# Side-chain replacements in a nanobody against a YokE-like PH domain-containing protein

The target was a YokE-like PH domain-containing protein from Candidatus Saccharibacteria.

Target sequence: MEFRIEDLTGIGEYSEKEFLSKKGEHEGELFLAPNGKVFLVQRKNTIEVRTDKNLSRLLREQYESVMISRYFGNGGIEVVMSGQMSLDEIYDMARLSYNLSKELE

Starting nanobody, numbered sequentially along the chain: EVQLVESGGGLVQAGGSLRLSCAASGFTFSDFAMYWYRQAPGKQRVVVASITLRGYAHYSNSVKGRFTISRDNAKNTVYLQMNSLKPEDTAVYYCARAVFEDDYESYHWGQGTQVTVSS

Here is the predicted structure of the unmutated complex.
């Protein structure tokens, strides 16, 4: 089971850019809403998405494989792709993140 | 303008059940997660349950197994079925739309509905 951005339905346009560390090492991919806000980070084994602090806490209480997002902080989640959260729910979380990110600004 | 209108509260004996409803308007309802919060007298408003766009539900530990959140996107409505009610569930219940977490003032709240559970 593998997350692929091209399988994400129910969102509009987005762009992609490499996510590089301060030293230029590849960390993964960033996916951006049309307003330039990142809504999803794809790393080798995890996906990160924007939520709010309350949803992040509820999800982390429910799933051992869900953590505070390195990119979004405690206003997001980082999900181990082979963990307890189903791929279908991960796509649903990505849709929410896209919609929330579009409202920024 | 976003509007959220809660209903279904009331007085019920411990062990009883109530079903709350929240009618939403002013936004694309199916695009957002929805919440139920509650505020007991003298306490802060706290999250009770959330439901994602396509129906994945999550609960605080205090209500797991007793409460069920659901949504009907065709009716722009979110529900909270509350079973096995306890006196400590007494509170004003509010529905809310998910917003960016760092700005509590951007939360869209209804007026709330009172639930009172007698022993």
């Amino acid at each position: 089971m593998e997350f692929r951005i091209e399988d994400l339905t129910g969102i509009g346009e987005y762009s992609e850019k490499e996510f590089l560390s301060k030293k230029g090492e590849h960390e993964g991919e960033l996916f951006l809403a049309p307003n330039g806000k990142v809504f999803l980070v794809q790393r080798k084994n995890t996906i990160e998405v924007r939520t709010d602090k309350n949803l992040s806490r509820l999800l982390r209480e429910q799933y051992e494989s869900v953590m505070i997002s390195r990119y979004f902080g405690n206003g997001g989640i980082e999900v181990v792709m082979s963990g307890q959260m189903s791929l279908d729910e991960i796509y649903d979380m990505a849709r929410l993140s896209y919609n929330l990110s579009k409202e920024l600004e | 303008e976003v509007q959220l209108v809660e209903s279904g509260g009331g007085l019920v004996q411990a062990g009883g059940s109530l079903r709350l409803s929240c009618a939403a308007s002013g936004f694309t309802f199916s695009d957002f997660a929805m919440y139920w919060y509650r505020q007991a007298p003298g306490k802060q408003r706290v999250v009770v349950a959330s439901i994602t766009l396509r129906g994945y539900a999550h609960y605080s530990n205090s209500v797991k197994g007793r409460f069920t959140i659901s949504r009907d996107n065709a009716k722009n409505t979110v529900y909270l079925q509350m079973n096995s009610l306890k006196p400590e569930d007494t509170a004003v219940y509010y529905c809310a739309r998910a917003v960016f977490e760092d700005d509590y003032e951007s939360y869209h709240w209804g007026q709330g509905t009172q639930v009172t559970v007698s022993s």

All structures were computed, so every effect on binding is a prediction and not a measurement.

1. The first mutant had leucine in place of Asp31, a CDR1 residue that lay against target Asn99 and hydrogen-bonded to it through the backbone. The replacement was predicted to be deleterious. Leucine kept both contacts, though binder Arg54 lost its packing against target Arg95. Exposing an aliphatic side chain to water may have carried a cost.

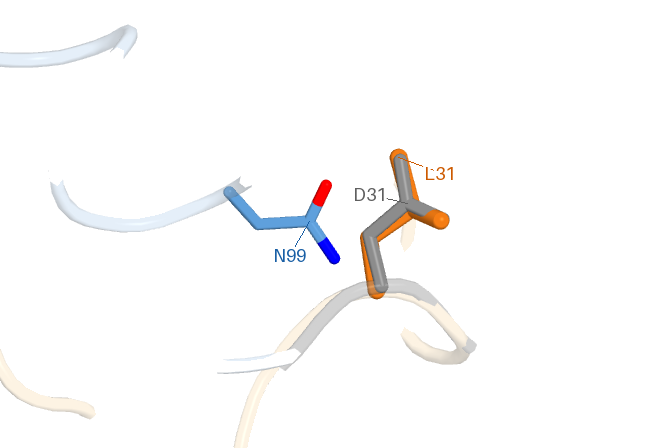
Leucine (orange) in place of Asp31 (gray), with target Asn99 in blue. In every panel, a dashed line is a polar contact in that particular model; the text follows the consensus of the predictions, so the two can differ.

2. Arginine was tried in place of Tyr56 in CDR2, which hydrogen-bonded to target Asp88 and rested on Asp88, Glu89 and Asp92. This mutant was predicted to bind far more weakly. Although a cation might seem suited to that acidic patch, the modeled arrangement was too uncertain to offer an explanation.

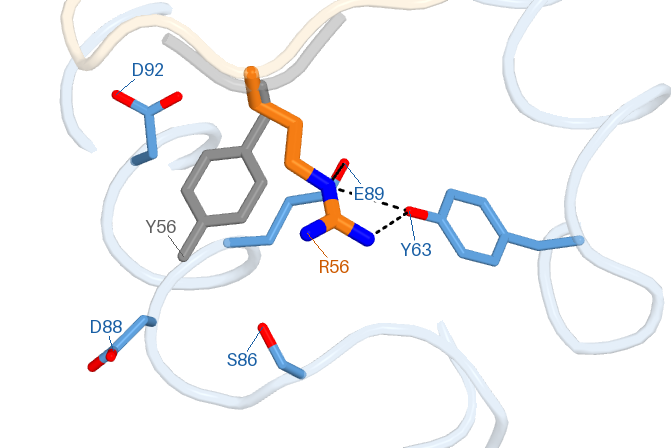
Arginine in place of Tyr56, with target Asp88, Glu89 and Asp92.

3. Serine was put in place of Glu101, a CDR3 residue without consistent target contact. The replacement was predicted to be beneficial and entered the parent sequence. Serine made no lasting contact either, so direct interactions did not explain the gain. Removing a negative charge may have eased repulsion from target Asp52.

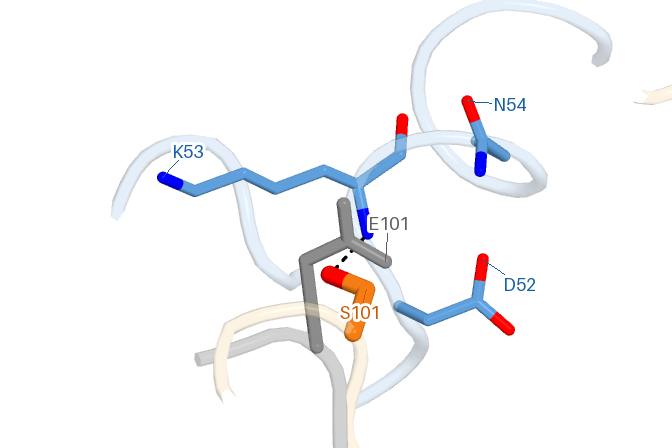
Serine in place of Glu101, with target Asp52, Lys53 and Asn54.

4. The next mutant had leucine in place of Thr52 in CDR2, a hydrogen-bond partner of target Asp92. It was predicted to bind more tightly and became the parent sequence. Leucine nestled against target Glu89, Asp92 and Met93, and the nonpolar contact, particularly with methionine, probably outweighed the lost bond.

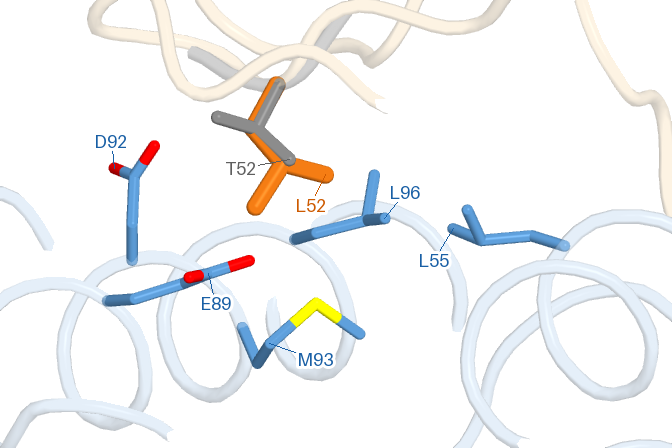
Leucine in place of Thr52, with target Glu89, Asp92 and Met93.

5. Tyrosine was tried in place of His58 in CDR2, which touched target Leu58, Leu59, Gln62 and Tyr63 and hydrogen-bonded to Gln62 and Glu89. The predicted effect was neutral, and histidine stayed. Tyrosine kept the Glu89 bond and reached target Leu55, but gave up Tyr63 and the Gln62 bond, while binder Leu52 lost touch with Glu89. Gains and losses apparently balanced.

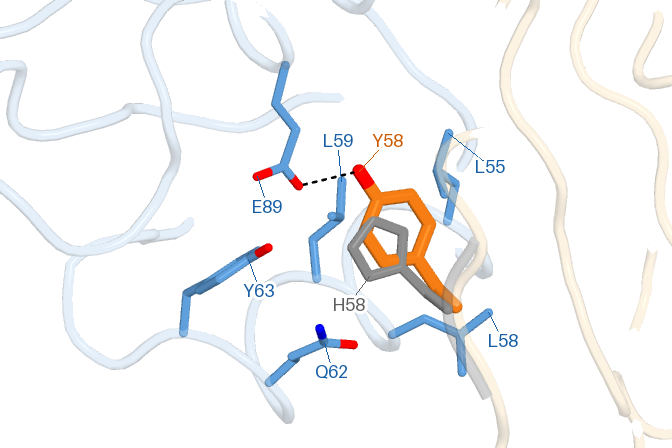
Tyrosine in place of His58, with target Leu55, Gln62, Tyr63 and Glu89.

6. Leucine was put in place of Phe100 in CDR3, whose ring lay against target Thr51, Asp52, Leu100 and Leu104. Tighter binding was predicted, and the replacement joined the parent sequence. The leucine touched target Arg50, Asp52 and Leu100, and binder Asp102 gained a salt bridge to target Lys37. The smaller side chain may have let the loop settle better, offsetting the loss of binder Tyr37's packing on target Asn54 and binder Tyr56's bond to target Asp88.

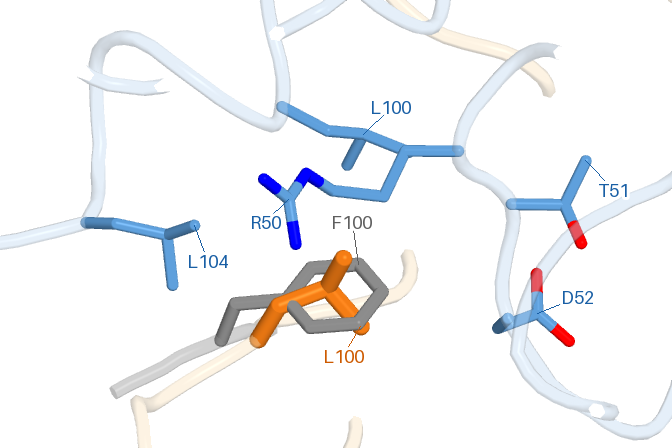
Leucine in place of Phe100, with target Arg50, Asp52, Leu100 and Leu104.

7. This mutant had lysine in place of Tyr56, which now rested on target Asp88 and Glu89. The replacement was predicted to be neutral and was not kept. Lysine touched only Glu89; binder Leu52 also lost contact with target Asp92, and binder His58 its bond to target Gln62. Attraction to the acidic patch may have compensated, so positive charge alone seemed unlikely to explain the earlier arginine result.

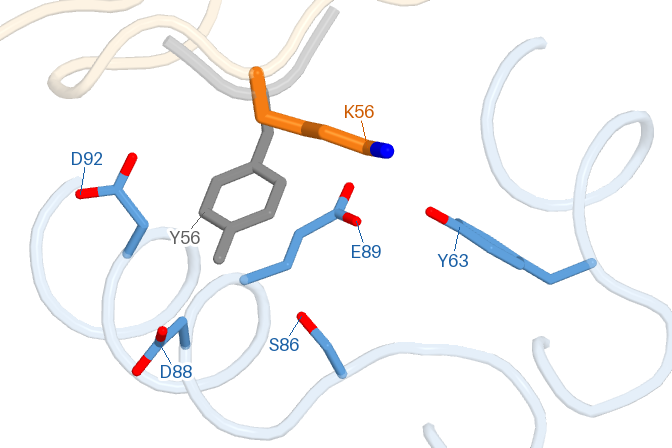
Lysine in place of Tyr56, with target Asp88, Glu89 and Asp92.

8. Glutamate was tried in place of Asp31, the CDR1 neighbor of target Asn99. Predicted binding was essentially unchanged, and aspartate remained. Both Asn99 contacts persisted, and binder Tyr56 regained its bond to target Asp88. A hydrogen bond made by the backbone presumably depended little on side-chain length.

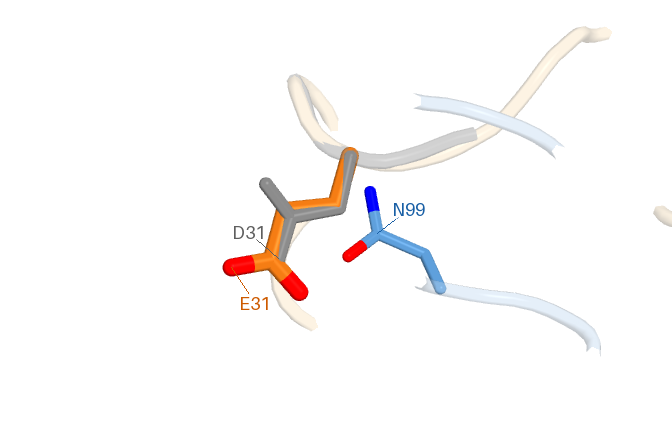
Glutamate in place of Asp31, with target Asn99.

9. Phenylalanine was put in place of Tyr104, a CDR3 residue with no persistent target contact. This was predicted to be neutral, leaving the parent sequence unchanged. Phenylalanine also stayed clear of the target, suggesting that the hydroxyl was dispensable. A new salt bridge from binder Arg54 to target Asp92 brought no evident advantage.

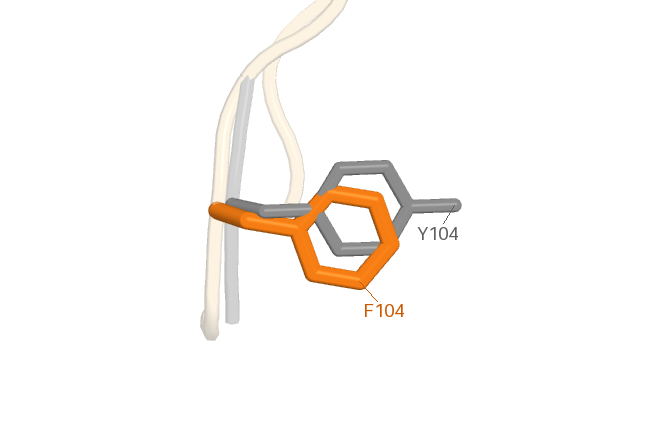
Phenylalanine in place of Tyr104, with no target residue near enough to show.

10. Histidine was tried in place of Leu52, the CDR2 residue seated against target Glu89, Asp92 and Met93. The replacement was predicted to be strongly deleterious. Histidine retained Glu89 and Met93 but lost Asp92, while binder Tyr56 recovered its bond to target Asp88. These modest changes hardly explained so large an effect; burying a polar ring without a hydrogen-bond partner was a plausible cause.

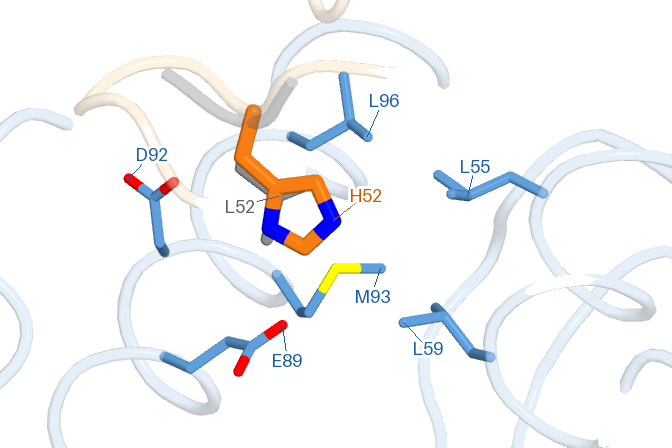
Histidine in place of Leu52, with target Glu89, Asp92 and Met93.

11. The next mutant had tryptophan in place of Asp102, the CDR3 residue salt-bridged to target Lys37. It was predicted to bind about as tightly as the parent sequence and was set aside. Tryptophan only grazed target Leu104, and binder Tyr56 again bonded to target Asp88. The lost salt bridge was perhaps worth little, or these contacts made up for it.

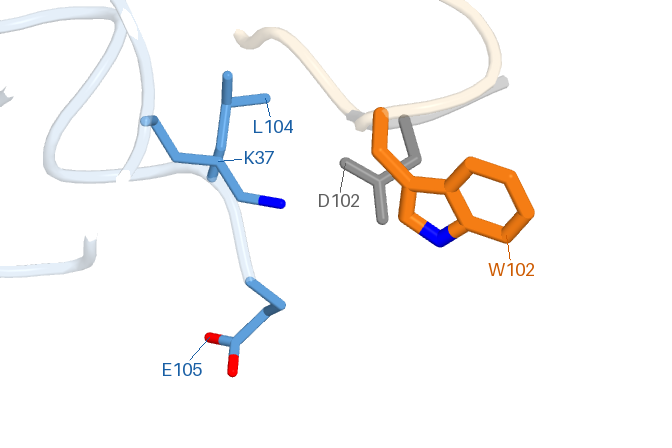
Tryptophan in place of Asp102, with target Lys37, Leu104 and Glu105.

12. Tyrosine was put in place of the binder's Leu100, which touched target Arg50, Asp52 and Leu100. Weaker binding was predicted. Tyrosine kept Arg50 and reached target Leu104 but lost the other two partners. Together with the phenylalanine result, this suggested that the site suited a compact aliphatic group better than an aromatic ring.

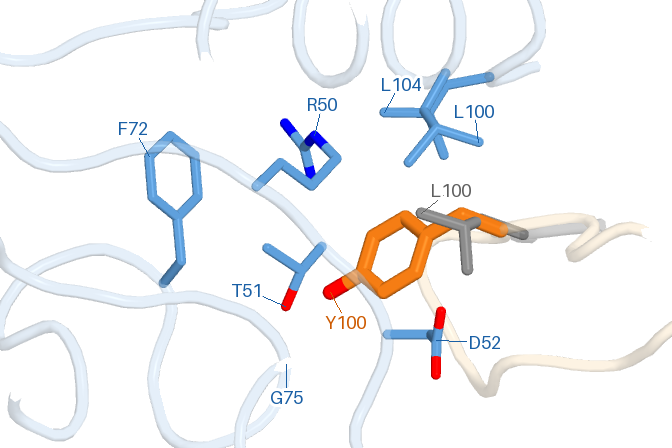
Tyrosine in place of binder Leu100, with target Arg50, Asp52, Leu100 and Leu104.

13. Glycine was tried in place of Ala98 in CDR3, which sat against target Asp52. The mutant was predicted to bind more weakly. Glycine scarcely reached target Asp52 and Leu100, binder Leu100 traded Asp52 for target Leu104, and binder Asp102 lost its salt bridge. Removing the methyl group probably loosened the loop, a cost that new contacts by binder Tyr37 and Arg54 did not repay.

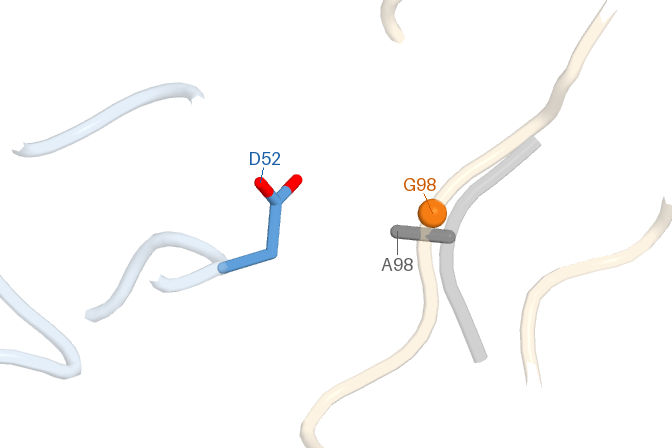
Glycine in place of Ala98, with target Asp52.

14. Valine was put in place of Ala57, a CDR2 residue that only brushed target Gln62. The replacement was predicted to be neutral and was not retained. Valine found no regular partner, so this side chain probably contributed little to the interface.

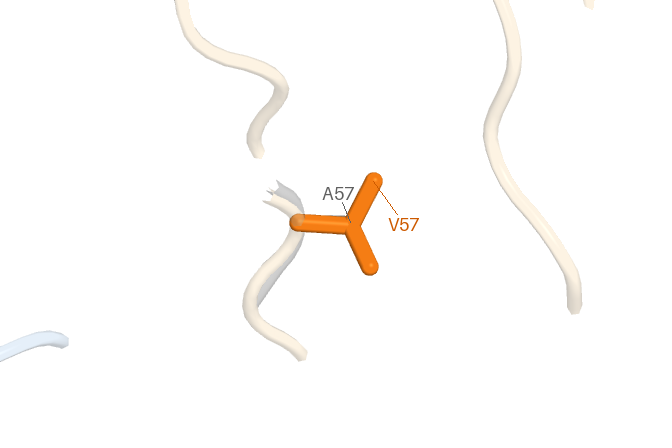
Valine in place of Ala57, with no target residue near enough to show.

15. This mutant had threonine in place of Asp31, which packed against target Asn99 and bonded to it through the backbone. The predicted effect was deleterious. Threonine preserved the hydrogen bond but not the packing, possibly because its short, β-branched side chain fitted poorly against the asparagine.

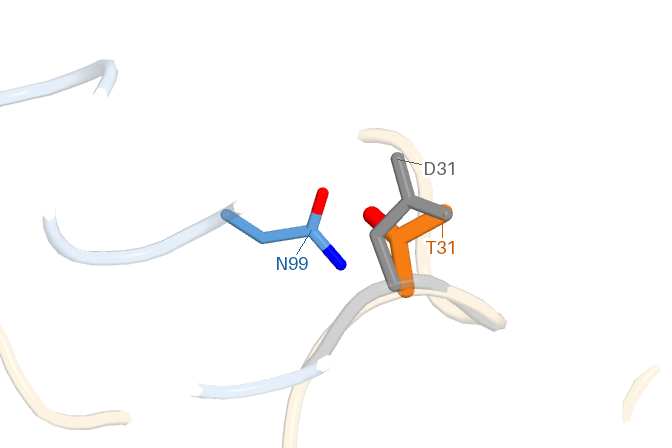
Threonine in place of Asp31, with target Asn99.

16. Tyrosine was then tried in place of Asp31, beside the same target Asn99. A neutral effect was predicted, and aspartate stayed. Tyrosine kept both Asn99 contacts, while binder Tyr56 regained its bond to target Asp88 and binder Arg54 lost its packing on target Arg95. Like the two acids, tyrosine combined packing with a polar tip, which may explain why it was tolerated.

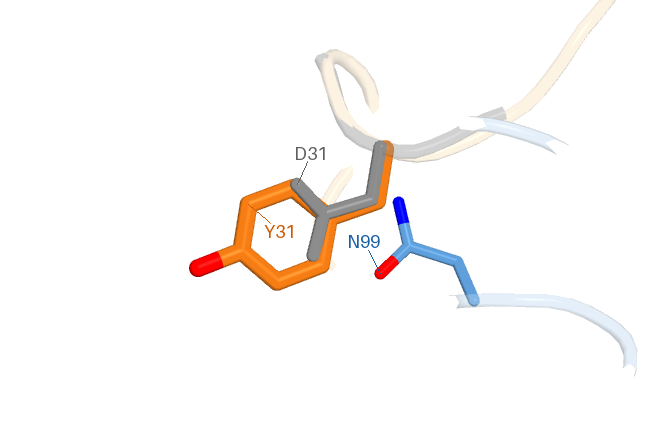
Tyrosine in place of Asp31, with target Asn99.

17. Threonine was put in place of His58, which touched target Leu59, Gln62 and Tyr63 and hydrogen-bonded to Gln62 and Glu89. Predicted binding hardly changed, and the parent sequence stood. Threonine touched target Leu58 and Gln62 and formed neither bond. Histidine's bonds may have done little more than repay the cost of displacing water.

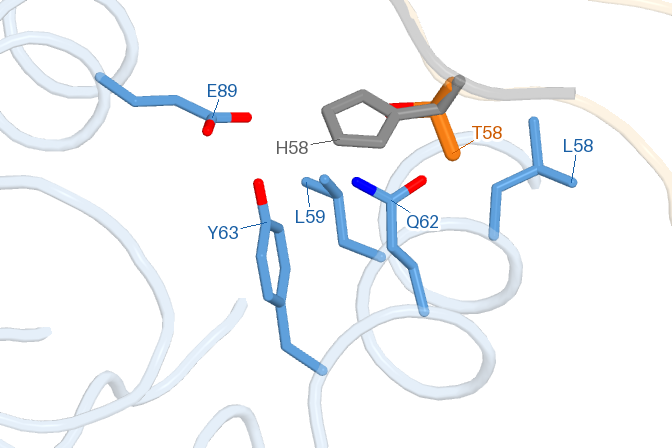
Threonine in place of His58, with target Leu58, Gln62 and Glu89.

18. Arginine was tried in place of Leu53 in CDR2, which lay against target Arg95 and Leu96 and bonded to Asp92 through its backbone. The replacement was predicted to be deleterious. Arginine kept that bond and added a salt bridge to Asp92, and binder Arg54 gained one to target Asp88. However, the new side chain lost Leu96 and brought positive charge close to Arg95, which probably outweighed both bridges.

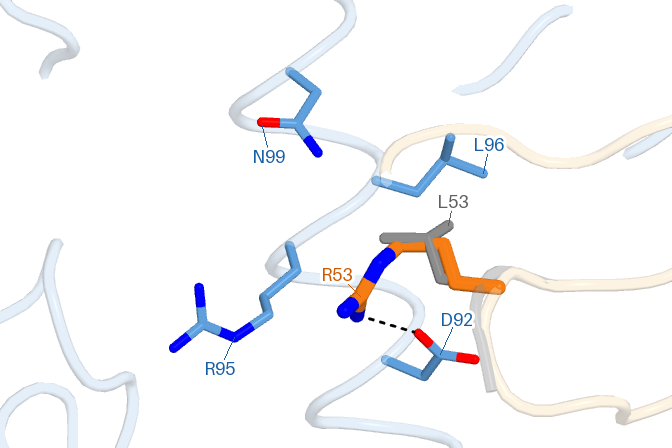
Arginine in place of Leu53, with target Asp92, Arg95 and Leu96.

The best design carried leucine in place of Thr52, leucine in place of Phe100 and serine in place of Glu101. It was predicted to bind far more tightly than the starting nanobody, and its interface was modeled with confidence.

Final sequence: EVQLVESGGGLVQAGGSLRLSCAASGFTFSDFAMYWYRQAPGKQRVVVASILLRGYAHYSNSVKGRFTISRDNAKNTVYLQMNSLKPEDTAVYYCARAVLSDDYESYHWGQGTQVTVSS

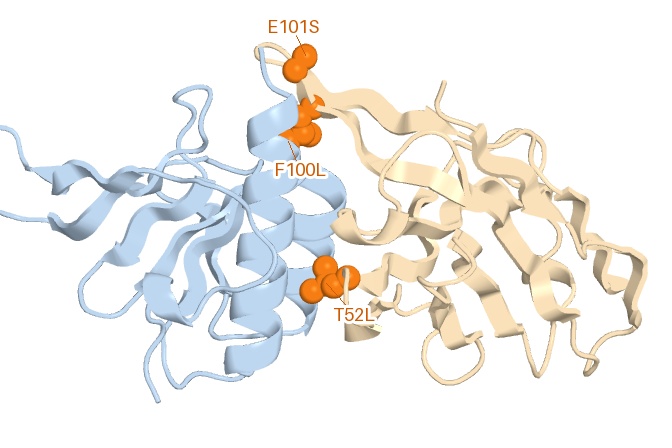
The final complex, with the target pale blue, the binder pale orange and the replaced side chains as orange spheres.

Against this target, the predictions favored leucine at three binder positions: 52, against target Glu89, Asp92 and Met93; 53, against target Arg95 and Leu96 on the same helix; and 100, against target Arg50, Asp52 and Leu100. They also preferred alanine to glycine at 98 and serine to glutamate at 101, and accepted aspartate, glutamate or tyrosine at 31.

Polar contacts accompanied this packing. The binder's backbone bonded to target Asn99 and Asp92, its Tyr35, Tyr37 and Tyr107 bonded to the target's Asp52 and Asn54 patch, and its Arg97 paired with target Glu103, although these four binder side chains were never varied. Binder positions 57, 58, 102 and 104 tolerated the replacements tried.

The predictions most strongly disfavored histidine at 52 and arginine at 56, where tyrosine and lysine were acceptable. They also argued against arginine at 53, aromatic rings at 100, and leucine or threonine at 31. Overall, they favored well-fitted aliphatic packing over additional salt bridges, even beside the target's acidic residues.